A nanobody against a C1q domain-containing protein from a pearl oyster

The target was a C1q domain-containing protein from the pearl oyster Pinctada imbricata; the chain used may be only one domain of it. The binder was a nanobody, a single antibody domain that usually reads its target through three loops, CDR1, CDR2 and CDR3. Every structure and every binding outcome described here was computed, not measured.

Target sequence: MVKFKSILLFLSAKAVGFFARLTKDIAHLGDGQTIEFDTVVTNEGNAYDPRHDHFIAPVAGLYQISVSIMSIPNQNIHCRILKNGVMVSQLYGALADYDADTQVIVLDLQAGDMIWVVHSGGGNERINIYNSYFSGFLIKQHF
Starting binder sequence: DVQLQASGGGSVQAGGSLRLSCVASQNISSNYVNGWYRQVPGSQRERVALIGSKITNYAGSVEGRFTISRDNAKNSIYLQMNNLKPEDSAVYYCRAARGKEYWGQGTQVTVSS

Folding the sequences together gives this model.
């Protein structure tokens, strides 16, 4: 009995995963401006909404979220990862030759929770198009 | 710091309607995500509806029955609740978030069967 319930639950688990890239430089970012990752490479479970540049959790569960940003030489960049408008992590690209910051975080989300990335600070920063991305996947669904 | 004042709660019969209002002490239109959460004693506060510059978001249990709206000139957000059910009974809290989050005091909604 217990084995059958466990196997059945595992077989019904939803696959959710997304990977979005920035393919265009973004300049003159305003404070609070959403980073528009314009190229969707993976969107299993239709969790990434390219109309709004948000990940929207399709089911309640434990998720890994990863964001990488890269500053261009001699500029810095600051970004925040937001959950429903609340900052859950920050990213900094320092003044260097191409500096990248990558944040890998784990969040317990309810269905419909939204995650996105915003700029925080001045308006002359740029994001390098080769290495900036936003991705994530469902680790375990909550029933 | 943003101060939020919620109002409009009360008691209604199942199938009835209520309209919640929340007034902020300052402008909450730019880069804020604002909305309503609800809590039943002994449970976690749950998201009901959020409104931002590009997006409107509803919990599945209220979609089609509740409508969030805002009046930026009055620093206000509203929740129109139609076809209320006993399971909608809770304390409703308004919230504004722009990195940090700010909560109003709750307003009680009670739906009788």
């Amino acid at each position: 009995m217990v084995k059958f319930k466990s196997i059945l639950l595992f077989l019904s688990a939803k696959a959710v995963g997304f990977f979005a890239r920035l393919t265009k430089d973004i300049a003159h970012l305003g404070d609070g401006q959403t980073i528009e990752f314009d190229t969707v490479v993976t969107n299993e479970g239709n969790a990434y909404d390219p109309r709004h540049d948000h990940f929207i959790a399709p089911v309640a569960g434990l998720y890994q979220i990863s964001v990488s940003i890269m500053s261009i030489p001699n500029q810095n960049i600051h970004c925040r990862i937001l959950k429903n408008g609340v900052m859950v992590s920050q990213l900094y690209g320092a003044l260097a030759d191409y500096d990248a910051d990558t944040q890998v975080i784990v969040l317990d989300l309810q269905a419909g929770d939204m995650i996105w990335v915003v700029h925080s600070g001045g308006g002359n920063e740029r994001i390098n198009i080769y290495n900036s991305y936003f991705s994530g996947f469902l680790i375990k669904q909550h029933f | 710091d943003v101060q939020l004042q919620a109002s409009g709660g009360g008691s209604v019969q199942a199938g009835g309607s209520l309209r919640l209002s929340c007034v902020a002490s300052q402008n909450i239109s730019s880069n804020y995500v604002n909305g309503w959460y609800r809590q039943v004693p002994g449970s976690q506060r749950e998201r009901v509806a959020l409104i931002g510059s590009k997006i409107t978001n509803y919990a599945g249990s209220v979609e089609g029955r509740f409508t969030i709206s805002r009046d930026n000139a009055k620093n206000s957000i509203y929740l129109q609740m139609n076809n209320l059910k006993p399971e909608d009974s809770a304390v409703y809290y308004c919230r504004a978030a722009r990195g940090k989050e700010y909560w109003g005091q709750g307003t009680q909604v009670t739906v009788s069967s």

Residues are numbered sequentially along each chain, not by an antibody scheme. The site on the target combined loop residues (Asp31, Gly32, His52, Asn84, Gly85, Ala111) with strand residues (among them His54, Val86, Met87, Gly112, Asp113, Met114 and Trp116). It therefore offered greasy patches, exposed backbone and a few charges. In the starting model, the binder's CDR1 and CDR3 met the Asn84–Met87 stretch, while CDR2 lay over His54 and Met114. Arginine 47, in the framework, paired with the target's Asp113. Each design below altered the incumbent, the best design so far.

1. The first substitution was alanine 97 to proline, in CDR3. Binding was predicted to be far worse than the incumbent's, so alanine stayed. Alanine 97 had made a small contact with the target's Gly85; with proline, the model no longer settled on a trustworthy placement. Proline stiffens the backbone, which may have disturbed the loop.

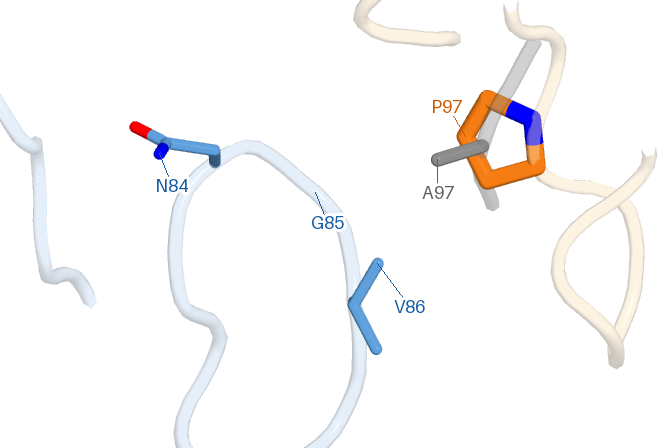
Alanine 97 to proline, laid onto the earlier pose, with the old side chain gray, the new one orange and target residues Asn84, Gly85 and Val86 blue. Throughout, dashed lines are the polar contacts of just the one model drawn; some don't hold up in repeat predictions, and the text doesn't count them.

2. Two substitutions came together: valine 33 to proline in CDR1 and leucine 50 to phenylalanine in CDR2. Predicted affinity decreased greatly relative to the incumbent, which was kept. Valine 33 had rested against the target's Asn84, Gly85 and Trp116, and leucine 50 against Asn84. No reliable placement emerged for the pair, so the contacts cannot say which change did the harm.

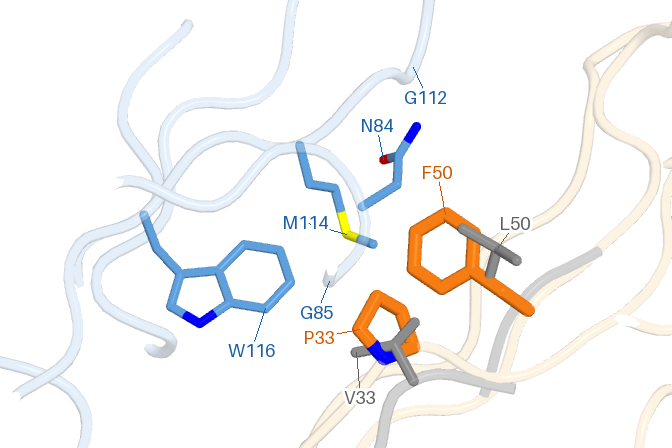
Valine 33 to proline and leucine 50 to phenylalanine, laid onto the earlier pose, with target residues Asn84, Gly85, Gly112, Met114 and Trp116.

3. Arginine 98 to proline, in CDR3, was made alone. With it in place, predicted binding fell steeply, and arginine was retained. Arginine 98 had formed a salt bridge with the target's Asp31. Proline carries no charge and cannot replace that pairing, a likely part of the reason the modelled complex lost its definition.

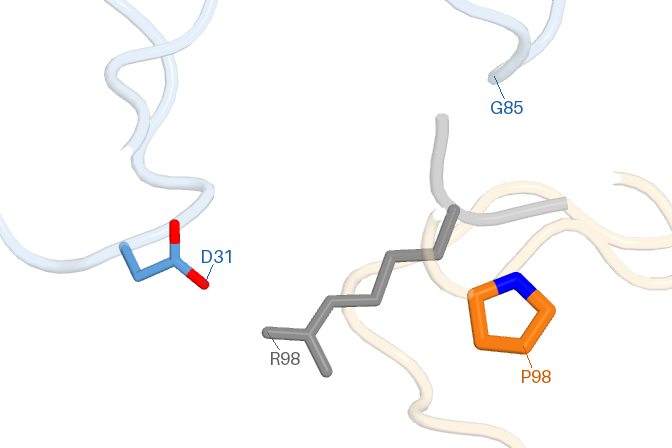
Arginine 98 to proline, laid onto the earlier pose, with target residues Asp31 and Gly85.

4. This design joined asparagine 31 to arginine, in CDR1, with arginine 95 to phenylalanine, in CDR3. The outcome was a large predicted decline, and neither was carried forward. The side chains of asparagine 31 and arginine 95 had hydrogen-bonded to the target's backbone at Asp31 and Asn84 respectively. Phenylalanine's side chain cannot hydrogen-bond in that way, which may have contributed, but the two effects could not be separated and the new pose was unreliable.

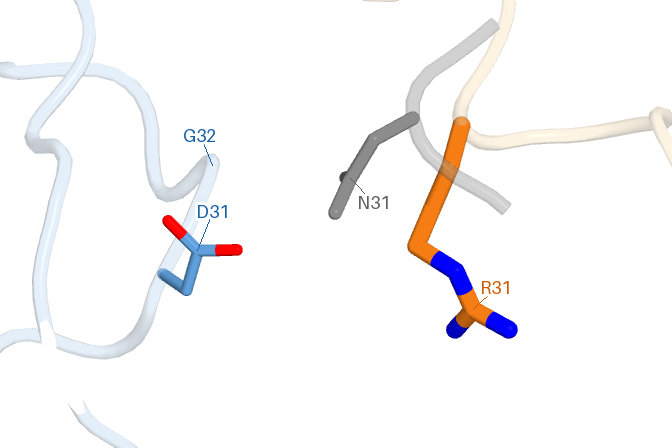
Asparagine 31 to arginine, with target residues Asp31 and Gly32.

5. Asparagine 31 to serine was tested by itself. Against the target, this form was predicted to perform worse than the incumbent, though not drastically so, and asparagine stayed. Its side chain had bonded to the backbone of the target's Asp31 and lain against Gly32; serine held no lasting contact with the target. Serine is also polar but shorter, so reach is a plausible explanation.

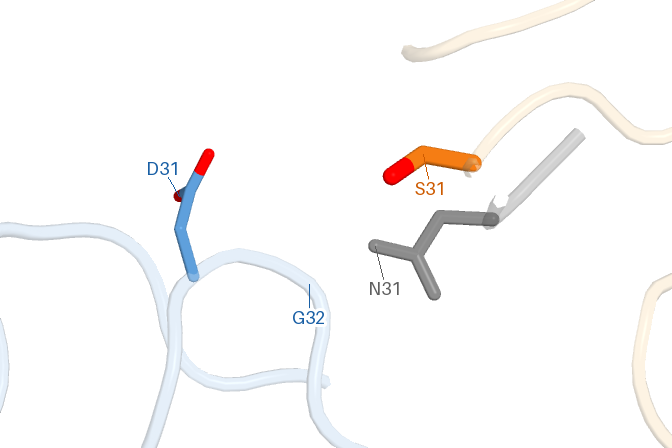
Asparagine 31 to serine, with target residues Asp31 and Gly32.

6. Glycine 99 to leucine placed a branched, greasy side chain in CDR3. The variant was predicted to bind the target far more loosely, and glycine was kept. Glycine 99 had paired backbone to backbone with the target's Gly85 and Met87. Leucine has a backbone too, so the old contacts do not by themselves explain why the predicted pose became unreliable.

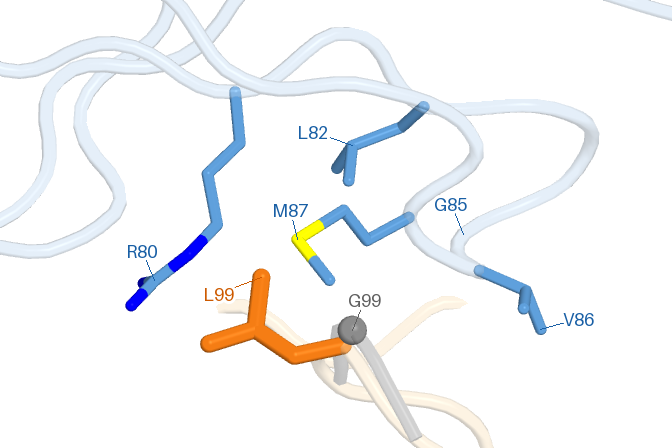
Glycine 99 to leucine, with target residues Arg80, Leu82, Gly85, Val86 and Met87.

7. Lysine 100 to glutamate reversed a charge in CDR3. Its binding was judged better than the incumbent's by the prediction, and glutamate 100 was carried forward. Neither side chain held a lasting contact with the target. The one listed gain lay elsewhere, where the binder's isoleucine 55 now touched the target's Trp116. The contacts do not really account for the improvement.

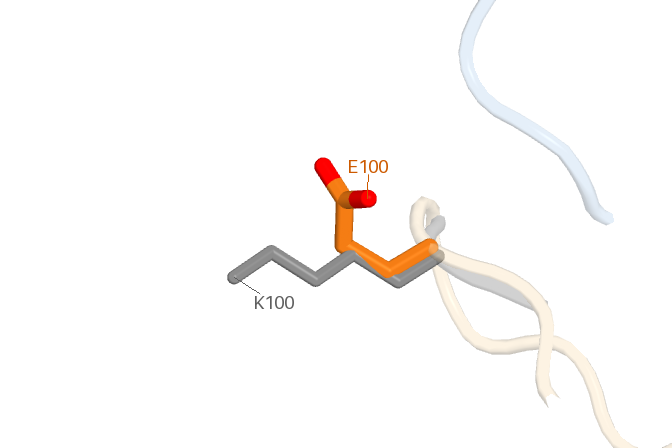
Lysine 100 to glutamate, with no target residue close enough to be drawn.

8. Starting from the incumbent with glutamate 100, this design combined alanine 97 to glutamine and glutamate 101 to phenylalanine. Predicted affinity dropped far below the incumbent's, and both original residues stayed. Alanine 97 had touched the target's Gly85, and glutamate 101 had lain against Val86. Both replacements are larger, and crowding is possible, but the model gave no dependable pose from which to judge either.

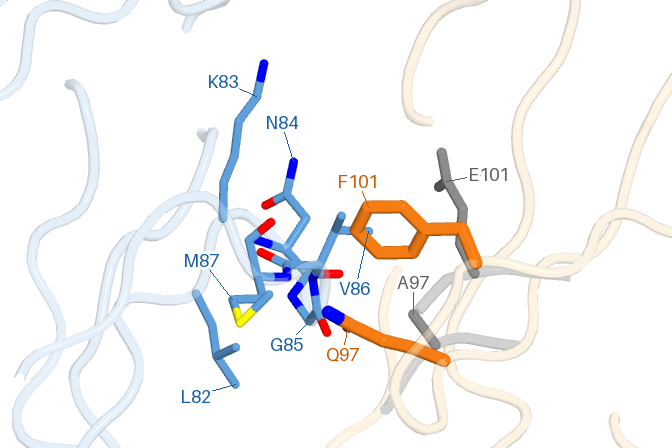
Alanine 97 to glutamine and glutamate 101 to phenylalanine, laid onto the earlier pose, with target residues Leu82, Lys83, Asn84, Gly85, Val86 and Met87.

9. Asparagine 57 to leucine, in CDR2, was paired with glycine 99 to lysine, in CDR3. With both in place, predicted binding fell by a wide margin, and neither was kept. Asparagine 57 had used its side chain to bond to the backbone of the target's Gly112 while also touching Met114. Leucine cannot make that hydrogen bond, a probable cost, though the share due to lysine 99 remained unknown.

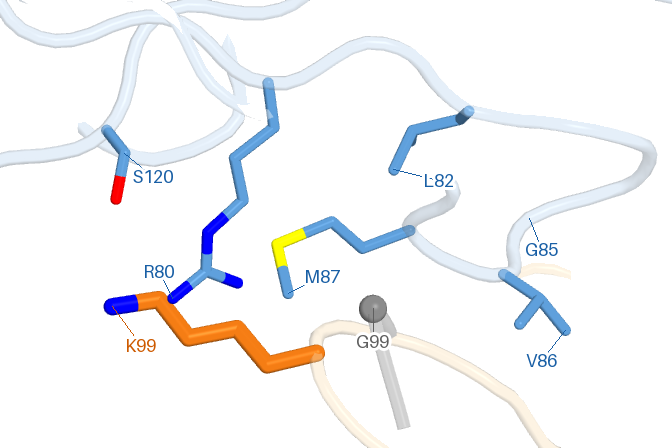
Glycine 99 to lysine, laid onto the earlier pose, with target residues Arg80, Leu82, Gly85, Val86, Met87 and Ser120.

10. Valine 33 to methionine and glycine 99 to tyrosine were introduced together. The outcome was a predicted improvement, and both were carried forward alongside glutamate 100. Methionine 33 kept contact with the target's Asn84 and Trp116 and exchanged Gly85 for Met114. Tyrosine 99 retained the backbone pairing with Gly85 and Met87 while its side chain covered Arg80, Leu82 and Val118. Arginine 98 gained a salt bridge with Asp31, while lysine 54 lost one with Glu36. The added hydrophobic and aromatic surface probably helped, but the two substitutions were not separated.

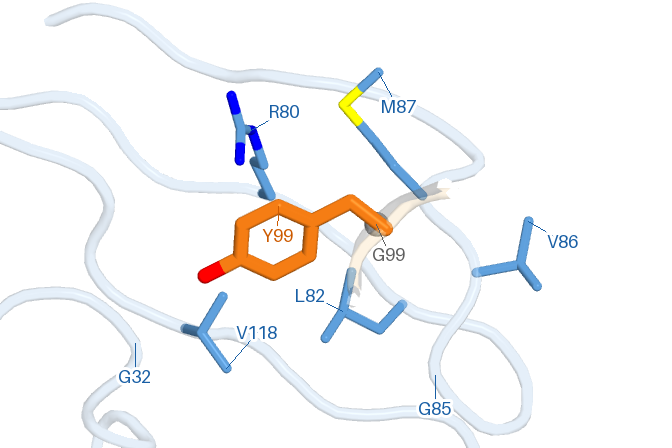
Glycine 99 to tyrosine, with target residues Gly32, Arg80, Leu82, Gly85, Val86, Met87 and Val118.

11. Glutamate 101 to aspartate kept the charge and shortened the side chain. Against the target, this form was predicted to perform far worse than the incumbent, so glutamate stayed. The contact with the target's Val86 gave way to a salt bridge with Arg80, but the whole pose shifted and asparagine 31 lost its bond to Asp31. The new charge pairing evidently did not make up for the changes around it, at least in the model.

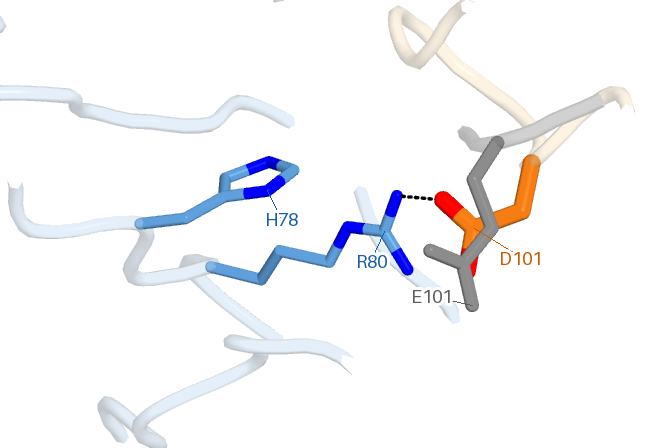
Glutamate 101 to aspartate, with the old binder laid onto the new pose and target residues His78 and Arg80.

12. Arginine 95 to serine was combined with tyrosine 99 to phenylalanine. The pair was predicted to bind far more loosely, and the incumbent stood. Serine 95 lost the bond to the backbone of the target's Asn84, and asparagine 31 again lost its own to Asp31. Phenylalanine 99 kept all of tyrosine's contacts and added Ser120. The visible losses therefore sat away from position 99, perhaps because serine is too short to reach, but the design did not isolate either change.

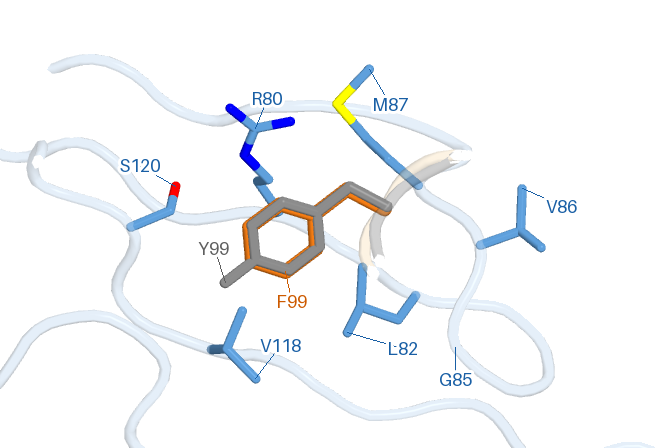
Tyrosine 99 to phenylalanine, with target residues Arg80, Leu82, Gly85, Val86, Met87, Val118 and Ser120.

13. Here isoleucine 55 to histidine, in CDR2, accompanied tyrosine 99 to phenylalanine. Binding was judged worse than the incumbent's in the prediction, and neither was adopted. Histidine 55 still touched the target's His52 and His54, and phenylalanine 99 again kept its neighbors. What disappeared was arginine 47's salt bridge with Asp113 and the hydrogen bond from lysine 54's backbone to His52. Those losses may explain the decline, though not which substitution caused them.

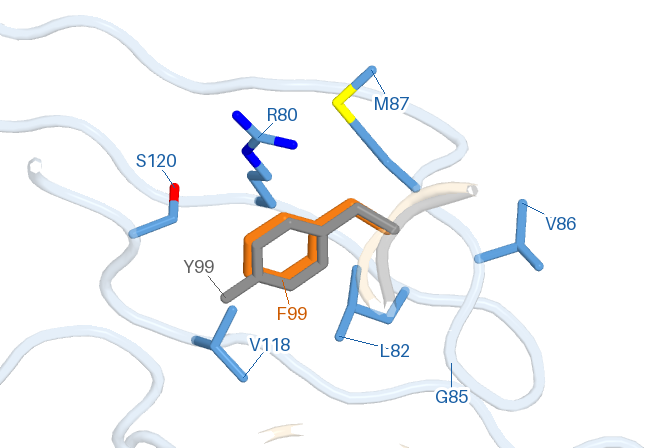
Tyrosine 99 to phenylalanine, with target residues Arg80, Leu82, Gly85, Val86, Met87, Val118 and Ser120.

14. Isoleucine 55 to proline was joined with alanine 97 to lysine. Predicted affinity decreased sharply relative to the incumbent, which was retained. Isoleucine 55 had lain against the target's His52 and His54, and alanine 97 against Gly85. The model again failed to find a dependable pose, so the blame could not be divided between a rigid residue in CDR2 and a long, charged one in CDR3.

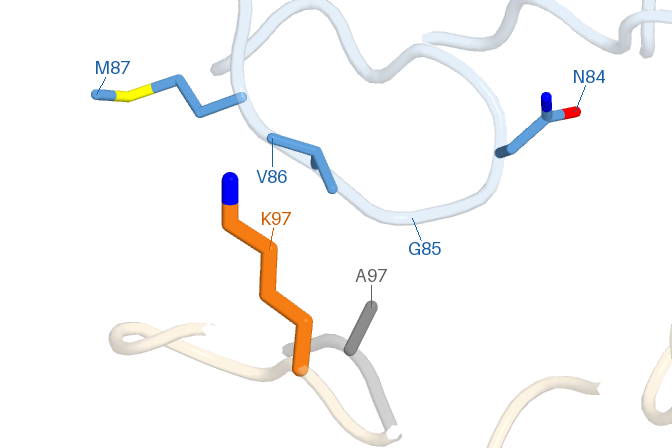
Alanine 97 to lysine, laid onto the earlier pose, with target residues Asn84, Gly85, Val86 and Met87.

15. Isoleucine 55 to valine was a small trim of one greasy side chain. Predicted binding stayed about level with the incumbent's, and isoleucine was kept. Valine 55 still touched the target's His52 and His54 and also met Met114. The two side chains are similar in shape and character, which fits the near tie.

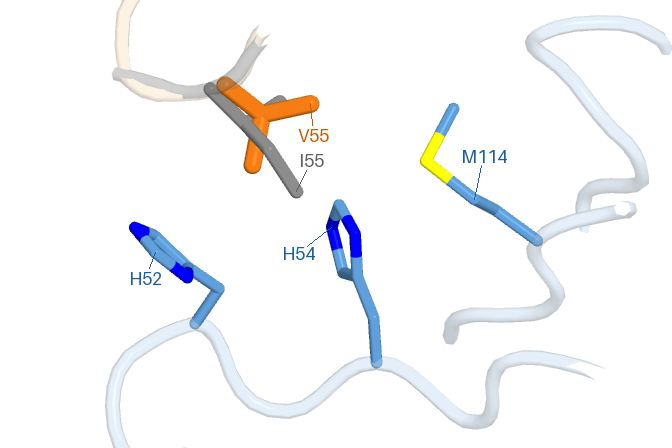
Isoleucine 55 to valine, with target residues His52, His54 and Met114.

The best design overall was therefore the one carrying methionine 33, tyrosine 99 and glutamate 100. It was predicted to bind far better than the starting binder, with a confidently modelled interface.

Final binder sequence: DVQLQASGGGSVQAGGSLRLSCVASQNISSNYMNGWYRQVPGSQRERVALIGSKITNYAGSVEGRFTISRDNAKNSIYLQMNNLKPEDSAVYYCRAARYEEYWGQGTQVTVSS

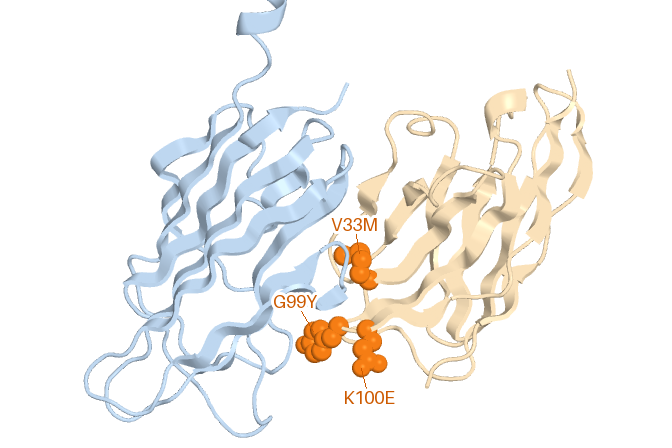
The whole final complex, with the target pale blue, the binder pale orange and the side chains that differ from the start shown as orange spheres.

Taken together, the predictions favored a binder that matches this target's mixture of greasy surface and exposed backbone. At position 33 they favored methionine, beside Asn84, Met114 and Trp116, and at 99 tyrosine, over Arg80, Leu82 and Val118, though these two were only tested together. Leucine at 99 failed in an earlier background, so greasiness alone may not suffice there. Position 55 accepted isoleucine or valine equally well.

Polar reach mattered too. Asparagine 31 was favored over serine for its bond to the backbone of Asp31, and arginine 98 over proline for its charge pairing with that same residue. Asparagine 57 and arginine 95 also bonded to target backbone, and designs that replaced them did poorly, though always alongside another change. Glutamate was favored over lysine at 100 for reasons the contacts leave open, and over aspartate at 101, where the shorter acid shifted the pose.

The predictions advised against proline at 97 and 98, and every design that replaced the small alanine 97 fared far worse, though only proline was tested there alone. A new contact, such as aspartate 101 with Arg80, was no guarantee of a better design when the rest of the interface moved.